# Tuning an antibody Fv against a DUF2283 protein

The target was a DUF2283 domain-containing protein from a marine sediment metagenome.

Target sequence: MIKHVEYDRKANAIYIYFSDKAVAHTKKLDDMRYIDYDSEDAIVGVELLRVNDAVITDNLPNRAEIERALANKGIRAYA

Starting Fv, numbered sequentially along each chain: VH: DVQLQESGPGLVKPSQSLSLTCSVTGYEINRIHPLSWIRQFPGNKLEWMGYIIVGDYTNFNPSLKSRFSITRDTSKNQFFLKLNSVTTEDTATYYCTRIQFGSYAMDFWGQGTSVTVSS VL: DIQLTQTTSSLSASLGDRVTISCRASQDISNELNWYQQKPDGTVKLLIYYASKLYSGVPSRFTASGSGRDYSLAISNLEQEDIATYFCQQYNDDVLTFGGGTKLEIK

In silico complex, binder last:
């Protein structure tokens, strides 16, 4: 469940918050997509970079919810 | 844990350029959080100098005009300050920081490095 | 640029006291204000972000409030480790600025 979405158009980046807990480790999907986890391996957030180009949503947690959030920001998503 | 560490010369002559390095561990600098330089003058006044974000977009304090630049080397996980044409008024303690994306709060600071500009 | 004024440059208090540090902006900054603690050795830590939100790991005896142009940081049950200089910082515009600092001493 998404708690909050931060979008900075100048930075060309989005951070999607799932919890307020501290980040303990990060999974790198690629140079544009990172998943942050707490110390209990629960998702803290999703970091999306270069979002004006496009965002690949494959393997993202809560993919449908994220795709809706991207659409609301006018960001094209790909499978 | 995220750690930042400043390094560089402690003494620079007027009219020369100041170059400092920030070495970052525990955080990959090619990620979302901006990276920033702050300086503290004698008498405790803090001045934000600028930040760099992913994609190399920069935002600099207008007070520094064209004298100031920030660059980075993601392969070494380092970012750099360069300040040209220094004067004694640039004598300060220099800090590198990480800025929390969204709140623009500097959530991690280096320990600071003292720089004196003197002939 | 947005100026931040901390009218009290230093204050003295006793262990166990409650103190309040003020920060006034030259214009409405819509809660876009953070608070920092700088220890005597130069170490700086984030305390409060977005006017009132406590940063992770900061003791709950630190609280903050404010809106518009007027903001404050309160420290309850003062401890020896609270000897420091406290700075506010705004990000309402493109130029980040700091207040002049308030030095807290324990007598």
């Amino acid at each position: 469940m998404i708690k909050h979405v931060e979008y900075d158009r100048k930075a060309n980046a989005i951070y999607i918050y799932f919890s307020d807990k501290a980040v303990a480790h990060t999974k790198k999907l690629d140079d544009m997509r990172y998943i942050d986890y707490d110390s209990e391996d629960a998702i803290v957030g999703v970091e999306l970079l270069r979002v004006n180009d496009a965002v690949i949503t494959d393997n993202l947690p809560n993919r449908a919810e994220i795709e809706r959030a991207l659409a609301n920001k006018g960001i094209r998503a790909y499978a | 844990d995220v750690q930042l560490q400043e390094s560089g010369p402690g003494l620079v002559k007027p009219s020369q350029s100041l170059s400092l390095t920030c070495s970052v561990t525990g955080y990959e600098i090619n990620r979302i959080h901006p990276l920033s330089w702050i300086r503290q003058f004698p008498g405790n006044k803090l001045e934000w100098m600028g930040y760099i974000i992913v994609g190399d977009y920069t935002n600099f304090n207008p007070s520094l005009k064209s004298r100031f630049s920030i660059t980075r080397d993601t392969s070494k996980n380092q970012f750099f300050l360069k300040l040209n044409s220094v004067t004694t008024e640039d004598t300060a303690t220099y800090y590198c920081t990480r800025i929390q994306f969204g709140s623009y709060a500097m959530d991690f600071w280096g320990q600071g490095t003292s720089v004196t500009v003197s002939s | 640029d947005i100026q931040l004024t901390q009218t009290t440059s230093s204050l003295s208090a006793s262990l166990g006291d409650r103190v309040t540090i003020s920060c006034r902006a030259s214009q409405d900054i819509s809660n876009e204000l953070n608070w920092y603690q700088q220890k005597p050795d130069g170490t700086v830590k984030l305390l409060i972000y977005y006017a009132s939100k406590l940063y992770s790991g900061v003791p709950s005896r630190f609280t903050a409030s404010g809106s518009g142009r007027d903001y404050s940081l309160a420290i309850s049950n003062l401890e020896q480790e609270d000897i420091a200089t406290y700075f506010c910082q705004q990000y309402n515009d493109d130029v980040l600025t700091f207040g002049g600092g308030t030095k807290l001493e324990i007598k």

All the structures and binding effects described here were predicted by computation, and none was measured.

## CDR-H2 and the target's Lys10–Ala11 loop

Round 1 put alanine in place of VH Ile53, and the variant was predicted to outperform the starting design. Isoleucine had rested against target Ala11, which alanine only grazed. Less contact does not explain a gain, though the smaller side chain may have let CDR-H2 settle more comfortably. This design became the baseline.

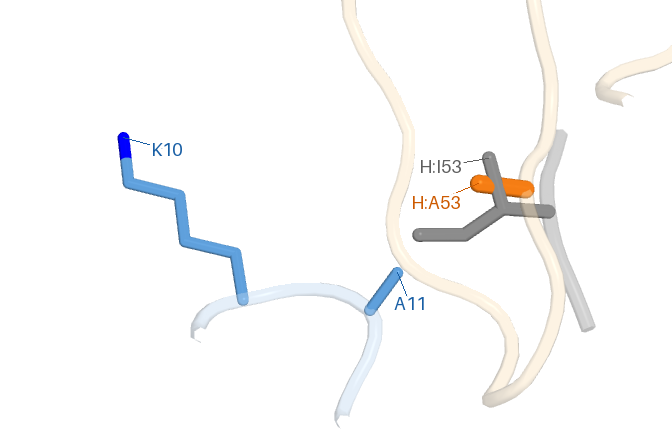
Alanine in place of VH Ile53 near target Lys10 and Ala11, with the old side chain gray, the new one orange and target residues blue. These views use one predicted model apiece and draw its polar contacts as dashes; a bond that most other predictions lack is treated as absent in the text.

In round 2, tryptophan in place of VH Tyr57 was neutral as far as predicted binding went. Both rings lay against target Lys10, whose long hydrocarbon stem and charged tip suit an aromatic partner. The larger ring apparently added nothing, and the baseline kept tyrosine.

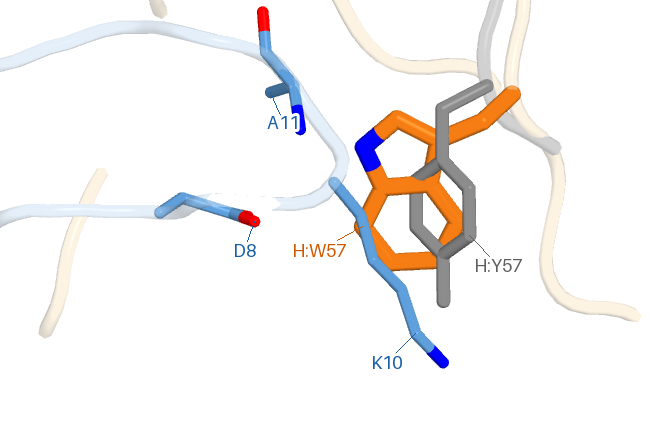
Tryptophan in place of VH Tyr57, with target Asp8, Lys10 and Ala11.

## The light chain near target Asp20

Round 3 applied tyrosine in place of VL Lys53, which made no real difference to modelled binding. This CDR-L2 lysine had only brushed target Asp20, and tyrosine found no lasting partner. The opposite charges had probably contributed little. The mutation was not kept.

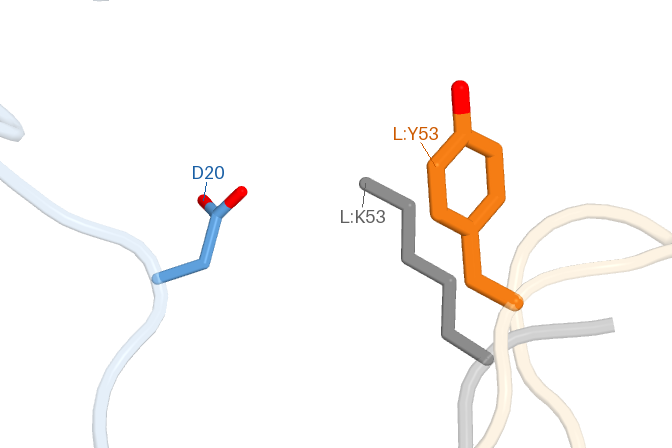
Tyrosine in place of VL Lys53, with target Asp20.

## VH Arg31 and VH Tyr57

Round 4 tried tyrosine in place of VH Arg31, and predicted binding dropped steeply. The CDR-H1 arginine had leaned on target Tyr34 and Glu47 and formed salt bridges with target Asp36 and Glu47. The variant could not be placed reliably, so its contacts were unknown, but a neutral ring has no charge to offer those carboxylates. Arginine stayed.

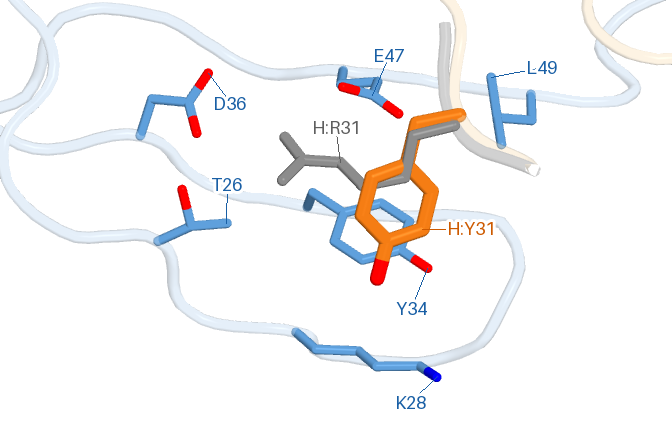
Tyrosine in place of VH Arg31, overlaid on the earlier pose, with target Tyr34, Asp36 and Glu47.

With asparagine in place of VH Tyr57, the round 5 variant was expected to associate far less readily than the baseline. Where the ring had covered target Lys10, asparagine only skimmed that residue and target Ala11. VH Tyr104 gained a hydrogen bond to target Asp8, and VL Asp94 a salt bridge with target Lys10, but these apparently could not replace the aromatic surface. The baseline stood.

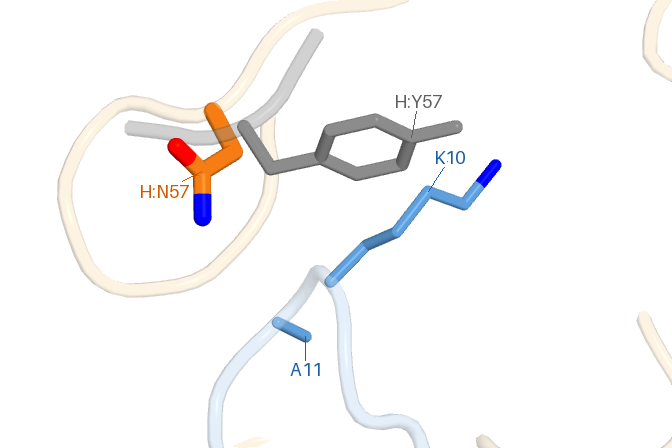
Asparagine in place of VH Tyr57, with target Lys10 and Ala11.

Round 6, with aspartate in place of VH Tyr57, underperformed the baseline by a wide predicted margin. Although its charge complemented target Lys10, aspartate held no stable contact, and VH Val54 also came away from target Leu49. Together with the tryptophan and asparagine results, this suggested that the position needed a broad ring more than a polar partner for the lysine. Tyrosine remained.

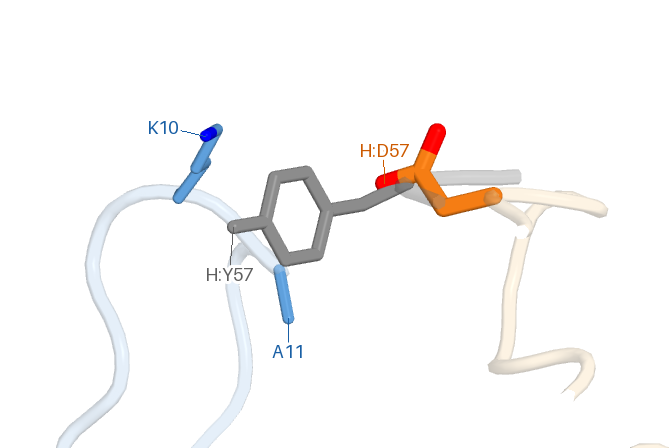
Aspartate in place of VH Tyr57, with target Lys10 and Ala11.

## CDR-H3 and CDR-H1 on the target's strands

Round 7 combined tryptophan in place of VH Tyr57 with glutamate in place of VH Phe101, a pairing that was severely detrimental to predicted binding. In CDR-H3, Phe101 had nestled among target Glu6, Asp8, Ala13 and Tyr15, with a backbone hydrogen bond to target Tyr17. The variant's position on the target was uncertain. Since tryptophan alone had been neutral, glutamate was the likelier cause, removing a ring and bringing negative charge to an already acidic site. Neither mutation was kept.

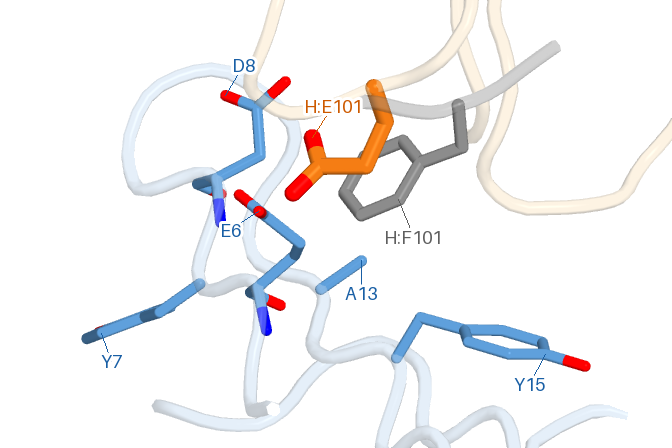
Glutamate in place of VH Phe101, with target Glu6, Asp8, Ala13 and Tyr15.

In round 8, glycine in place of VH Arg31 strongly disfavored binding in the model. The salt bridges to target Asp36 and Glu47 vanished, leaving faint contact with target Tyr34, Glu47 and Leu49, and the Fv shifted. VH Asp1 and Val2 made backbone hydrogen bonds with target Ala24. VH Glu28 lost its salt bridge to target Lys28 and traded a hydrogen bond with target Tyr34 for packing, while VH Tyr57 left target Lys10. Arginine seemed to anchor the whole orientation, and it was retained.

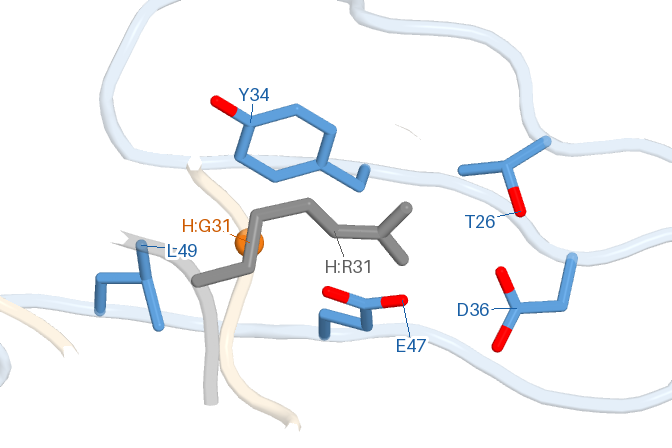
Glycine in place of VH Arg31, with target Tyr34, Asp36, Glu47 and Leu49.

Round 9 tested leucine in place of VH Ile32, and computed binding fell sharply. This CDR-H1 isoleucine had fitted against target Ala13, Ile14, Tyr15, Glu47 and Leu49, with a backbone hydrogen bond to that glutamate. Leucine preserved the bond and most of the packing but lost target Ala13 and Ile14. The two side chains are isomers that branch at different carbons, so shape appeared to matter as well as hydrophobicity. The baseline was unchanged.

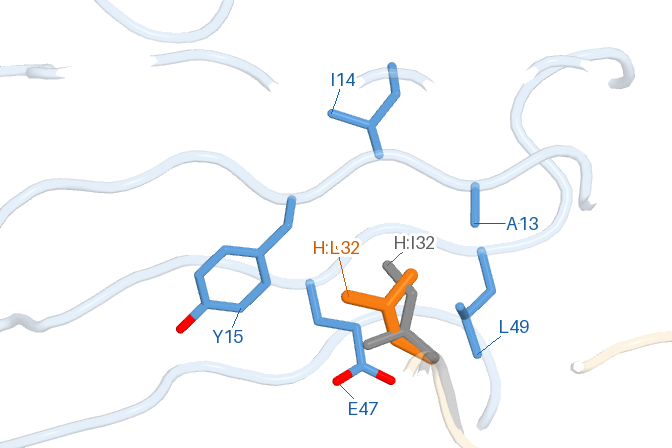
Leucine in place of VH Ile32, with target Ala13, Ile14, Tyr15, Glu47 and Leu49.

Round 10 paired leucine in place of VH Phe101 with arginine in place of VL Lys53, and the variant was predicted to associate much less readily than the baseline. Leucine still met target Glu6 and Asp8 and kept the backbone bond to target Tyr17, but no longer reached target Ala13 or Tyr15. Arginine gave up the lysine's marginal contact with target Asp20. The lost ring packing looked the more plausible cause, although neither mutation was tested alone. Both were dropped.

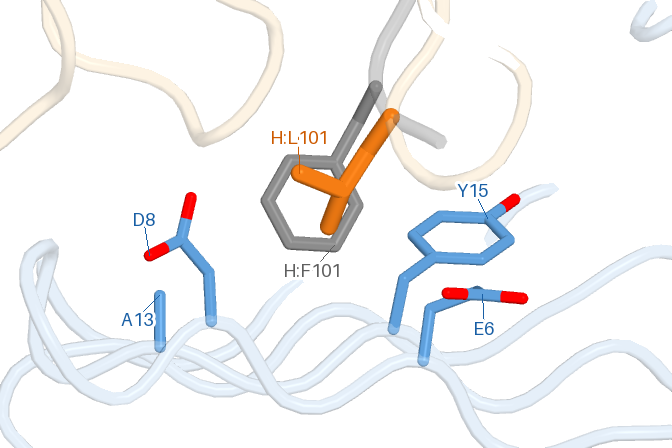
Leucine in place of VH Phe101, with target Glu6, Asp8, Ala13 and Tyr15.

Round 11 brought leucine in place of VH Phe101 together with aspartate in place of VH Gly102, and predicted binding fell far short of the baseline's. Glycine had sat at the fringe of target Glu6, and the variant yielded no trustworthy arrangement. Removing the ring and setting a negative charge near that glutamate could each have hurt, but their effects could not be separated. Neither went forward.

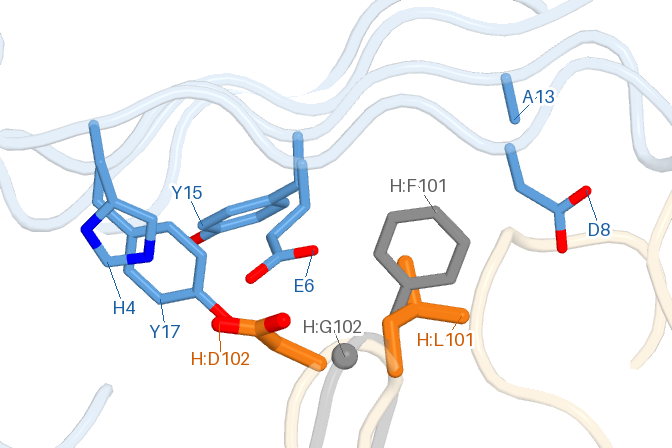
Leucine in place of VH Phe101 and aspartate in place of VH Gly102, overlaid on the earlier pose, with target Glu6, Asp8, Ala13 and Tyr15.

## VH positions around target Glu47 and Leu49

In round 12, histidine in place of VH Ile32 plus tyrosine in place of VH Val54 proved highly detrimental to modelled binding. Both original side chains had touched target Leu49, with valine also reaching target Ala11. The variant's docking was too doubtful to interpret. Bulkier, more polar rings may have fitted poorly where compact hydrocarbons had been, though neither could be singled out. Both were discarded.

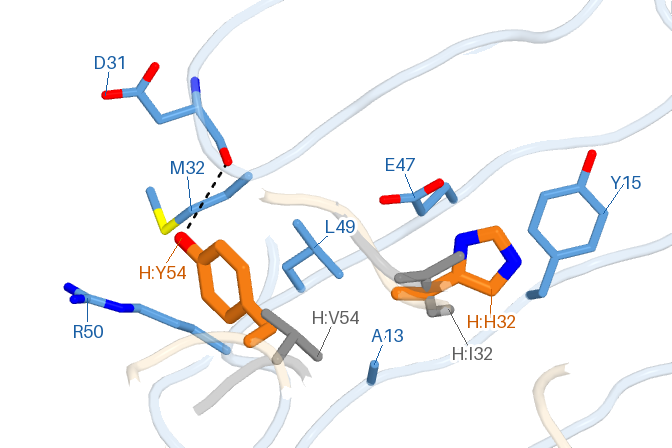
Histidine in place of VH Ile32 and tyrosine in place of VH Val54, with target Ala13, Tyr15, Glu47 and Leu49.

Applied in round 13, leucine in place of VH Arg31 heavily disfavored predicted binding. No dependable complex emerged. Leucine might mimic the arginine's stem against target Tyr34, but it cannot form salt bridges with target Asp36 and Glu47. Aromatic, minimal and aliphatic replacements had now all fared badly, pointing to a need for the long, positive side chain, which the baseline kept.

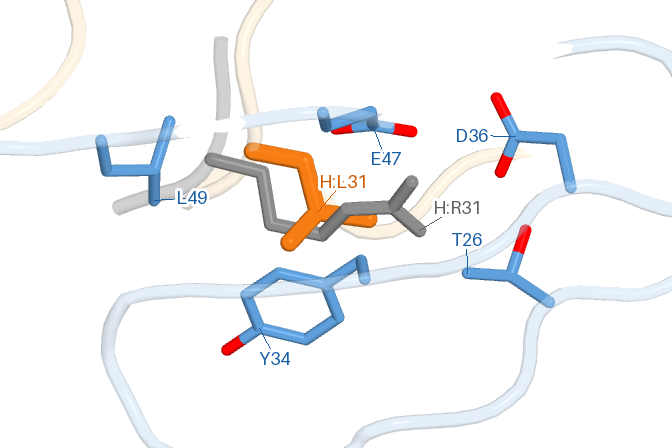
Leucine in place of VH Arg31, with target Tyr34, Asp36 and Glu47.

Round 14 tried glutamate in place of VH Ile32, and binding plunged, according to the model. The variant had no well-defined placement. In the baseline's geometry, a carboxylate would have sat against nonpolar target Ala13 and Leu49 and beside the like charge of target Glu47. That probably added a chemical mismatch to the loss of isoleucine's shape. The mutation was set aside.

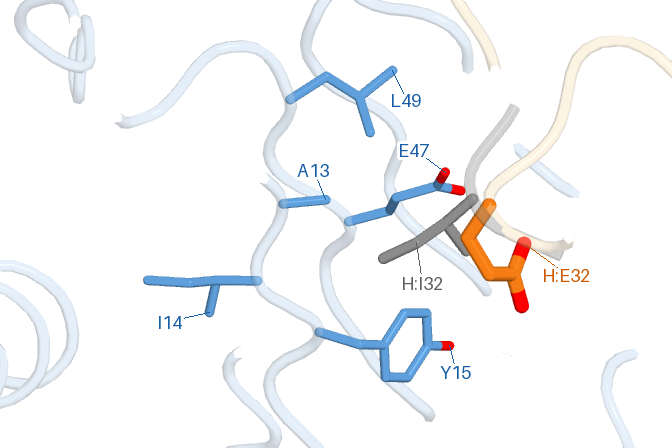
Glutamate in place of VH Ile32, with target Ala13, Ile14, Tyr15, Glu47 and Leu49.

## CDR-H3 beside target Glu6 and Asp8

With tyrosine in place of VH Phe101, the round 15 variant was expected to associate far less readily than the baseline. The ring still lay against target Glu6, Asp8 and Tyr15, and the backbone bond to target Tyr17 survived. Tyrosine added hydrogen bonds to the backbone of target Asp8 and Ala13 but stopped packing against that alanine. Elsewhere, VL Ser56 bonded to the backbone of target Ala22, and VH Val54 lost target Leu49. Making room for the hydroxyl may have cost more than the new bonds returned. Phenylalanine stayed.

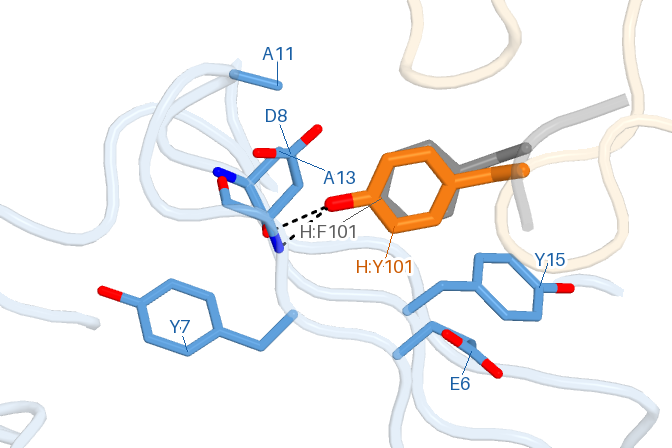
Tyrosine in place of VH Phe101, with target Glu6, Asp8, Ala13 and Tyr15.

Round 16, with asparagine in place of VH Gly102, greatly underperformed the baseline in predicted binding. Glycine's slight contact with target Glu6 offered little explanation, and the variant could not be positioned with any certainty. Asparagine is neutral, so charge repulsion was not needed for a loss here. The loop may have relied on glycine's small size or backbone freedom, and glycine was kept.

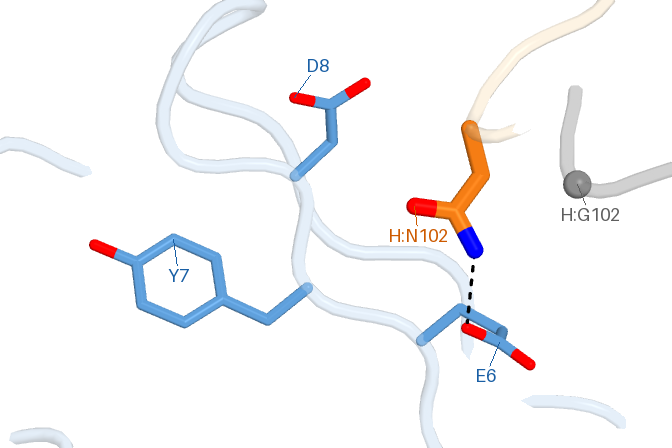
Asparagine in place of VH Gly102, with target Glu6, Tyr7 and Asp8.

## The CDR-H2 turn and nearby CDR-H3

In round 17, glycine in place of VH Asp56 was beneficial to predicted binding. Neither residue made lasting contact with the target, so contacts did not account for the result. Glycine may have eased the CDR-H2 turn, or shedding a negative charge may have helped near the target's acidic residues. This variant became the baseline.

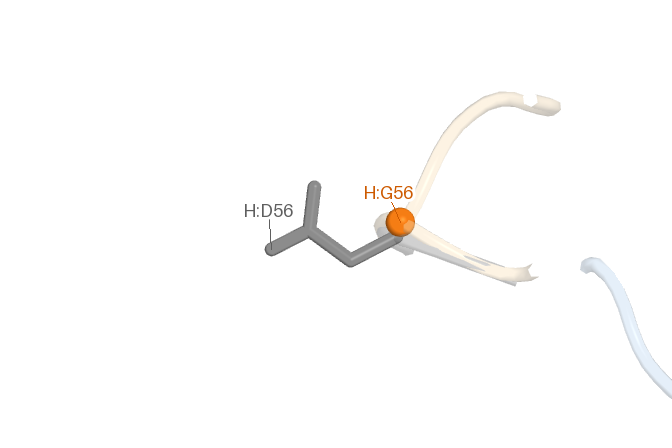
Glycine in place of VH Asp56, with no target residue close enough to draw.

Round 18 applied asparagine in place of VH Gly55 and leucine in place of VH Gln100, which together favored binding in the model. Glycine had not engaged the target, whereas asparagine rested on target Ala11 and hydrogen-bonded to the backbone of target Lys10 and Ala11. Position 100 stayed out of regular contact with either side chain. VH Arg31 gained packing and a hydrogen bond with target Thr26, and VH Phe101 reached target Ile14. In exchange, that phenylalanine lost its backbone bond to target Tyr17, and VH Glu28 its salt bridge to target Lys28. A small amide suits exposed loop backbone, but the credit belonged to the pair, and both were carried forward.

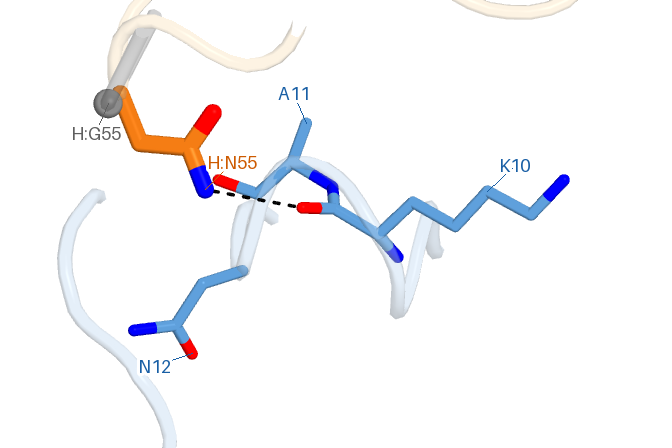
Asparagine in place of VH Gly55, with target Lys10, Ala11 and Asn12.

## The whole complex

The round 18 design was the best overall, carrying VH Ala53, Asn55, Gly56 and Leu100 with an unchanged VL. It was predicted to bind far better than the starting Fv, and its interface was modelled with confidence.

Final sequence: VH: DVQLQESGPGLVKPSQSLSLTCSVTGYEINRIHPLSWIRQFPGNKLEWMGYIAVNGYTNFNPSLKSRFSITRDTSKNQFFLKLNSVTTEDTATYYCTRILFGSYAMDFWGQGTSVTVSS VL: DIQLTQTTSSLSASLGDRVTISCRASQDISNELNWYQQKPDGTVKLLIYYASKLYSGVPSRFTASGSGRDYSLAISNLEQEDIATYFCQQYNDDVLTFGGGTKLEIK

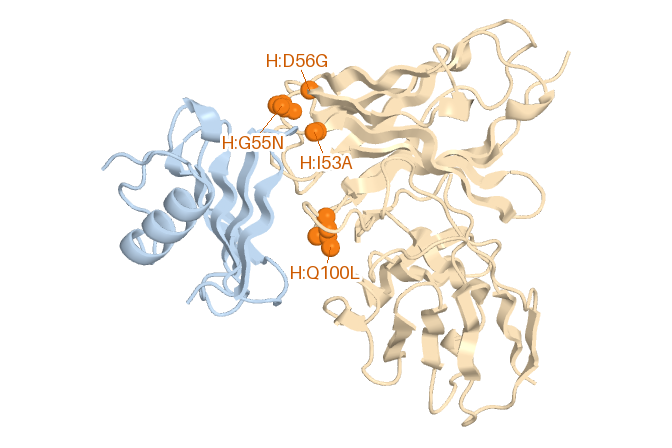
The final complex, with the target pale blue, the Fv pale orange and side chains that differ from the start shown as orange spheres.

## What this target wants from a binder

The predictions favored an interface carried by VH, with closely fitted side chains on the target's strands. They favored arginine at VH 31 to pair with target Asp36 and Glu47, isoleucine at VH 32 for the patch around target Ala13, Ile14, Tyr15 and Leu49, and phenylalanine at VH 101 among target Glu6, Asp8, Ala13 and Tyr15, followed by glycine at VH 102.

Around the target's Lys10–Ala11 loop, they favored tyrosine or tryptophan at VH 57, small residues at VH 53 and 56, and asparagine at VH 55, tested only alongside leucine at VH 100. VH Val54 against target Leu49 and VH Tyr104 bonded to target Asp8 completed the modelled interface.

The predictions argued against removing the charge at VH 31, putting short polar residues at VH 57, or bringing acidic side chains up to the target's own carboxylates. Even near matches, leucine at VH 32 and tyrosine at VH 101, were strongly disfavored. The predicted gains came from adjusting the residues around these anchors while leaving the anchors intact.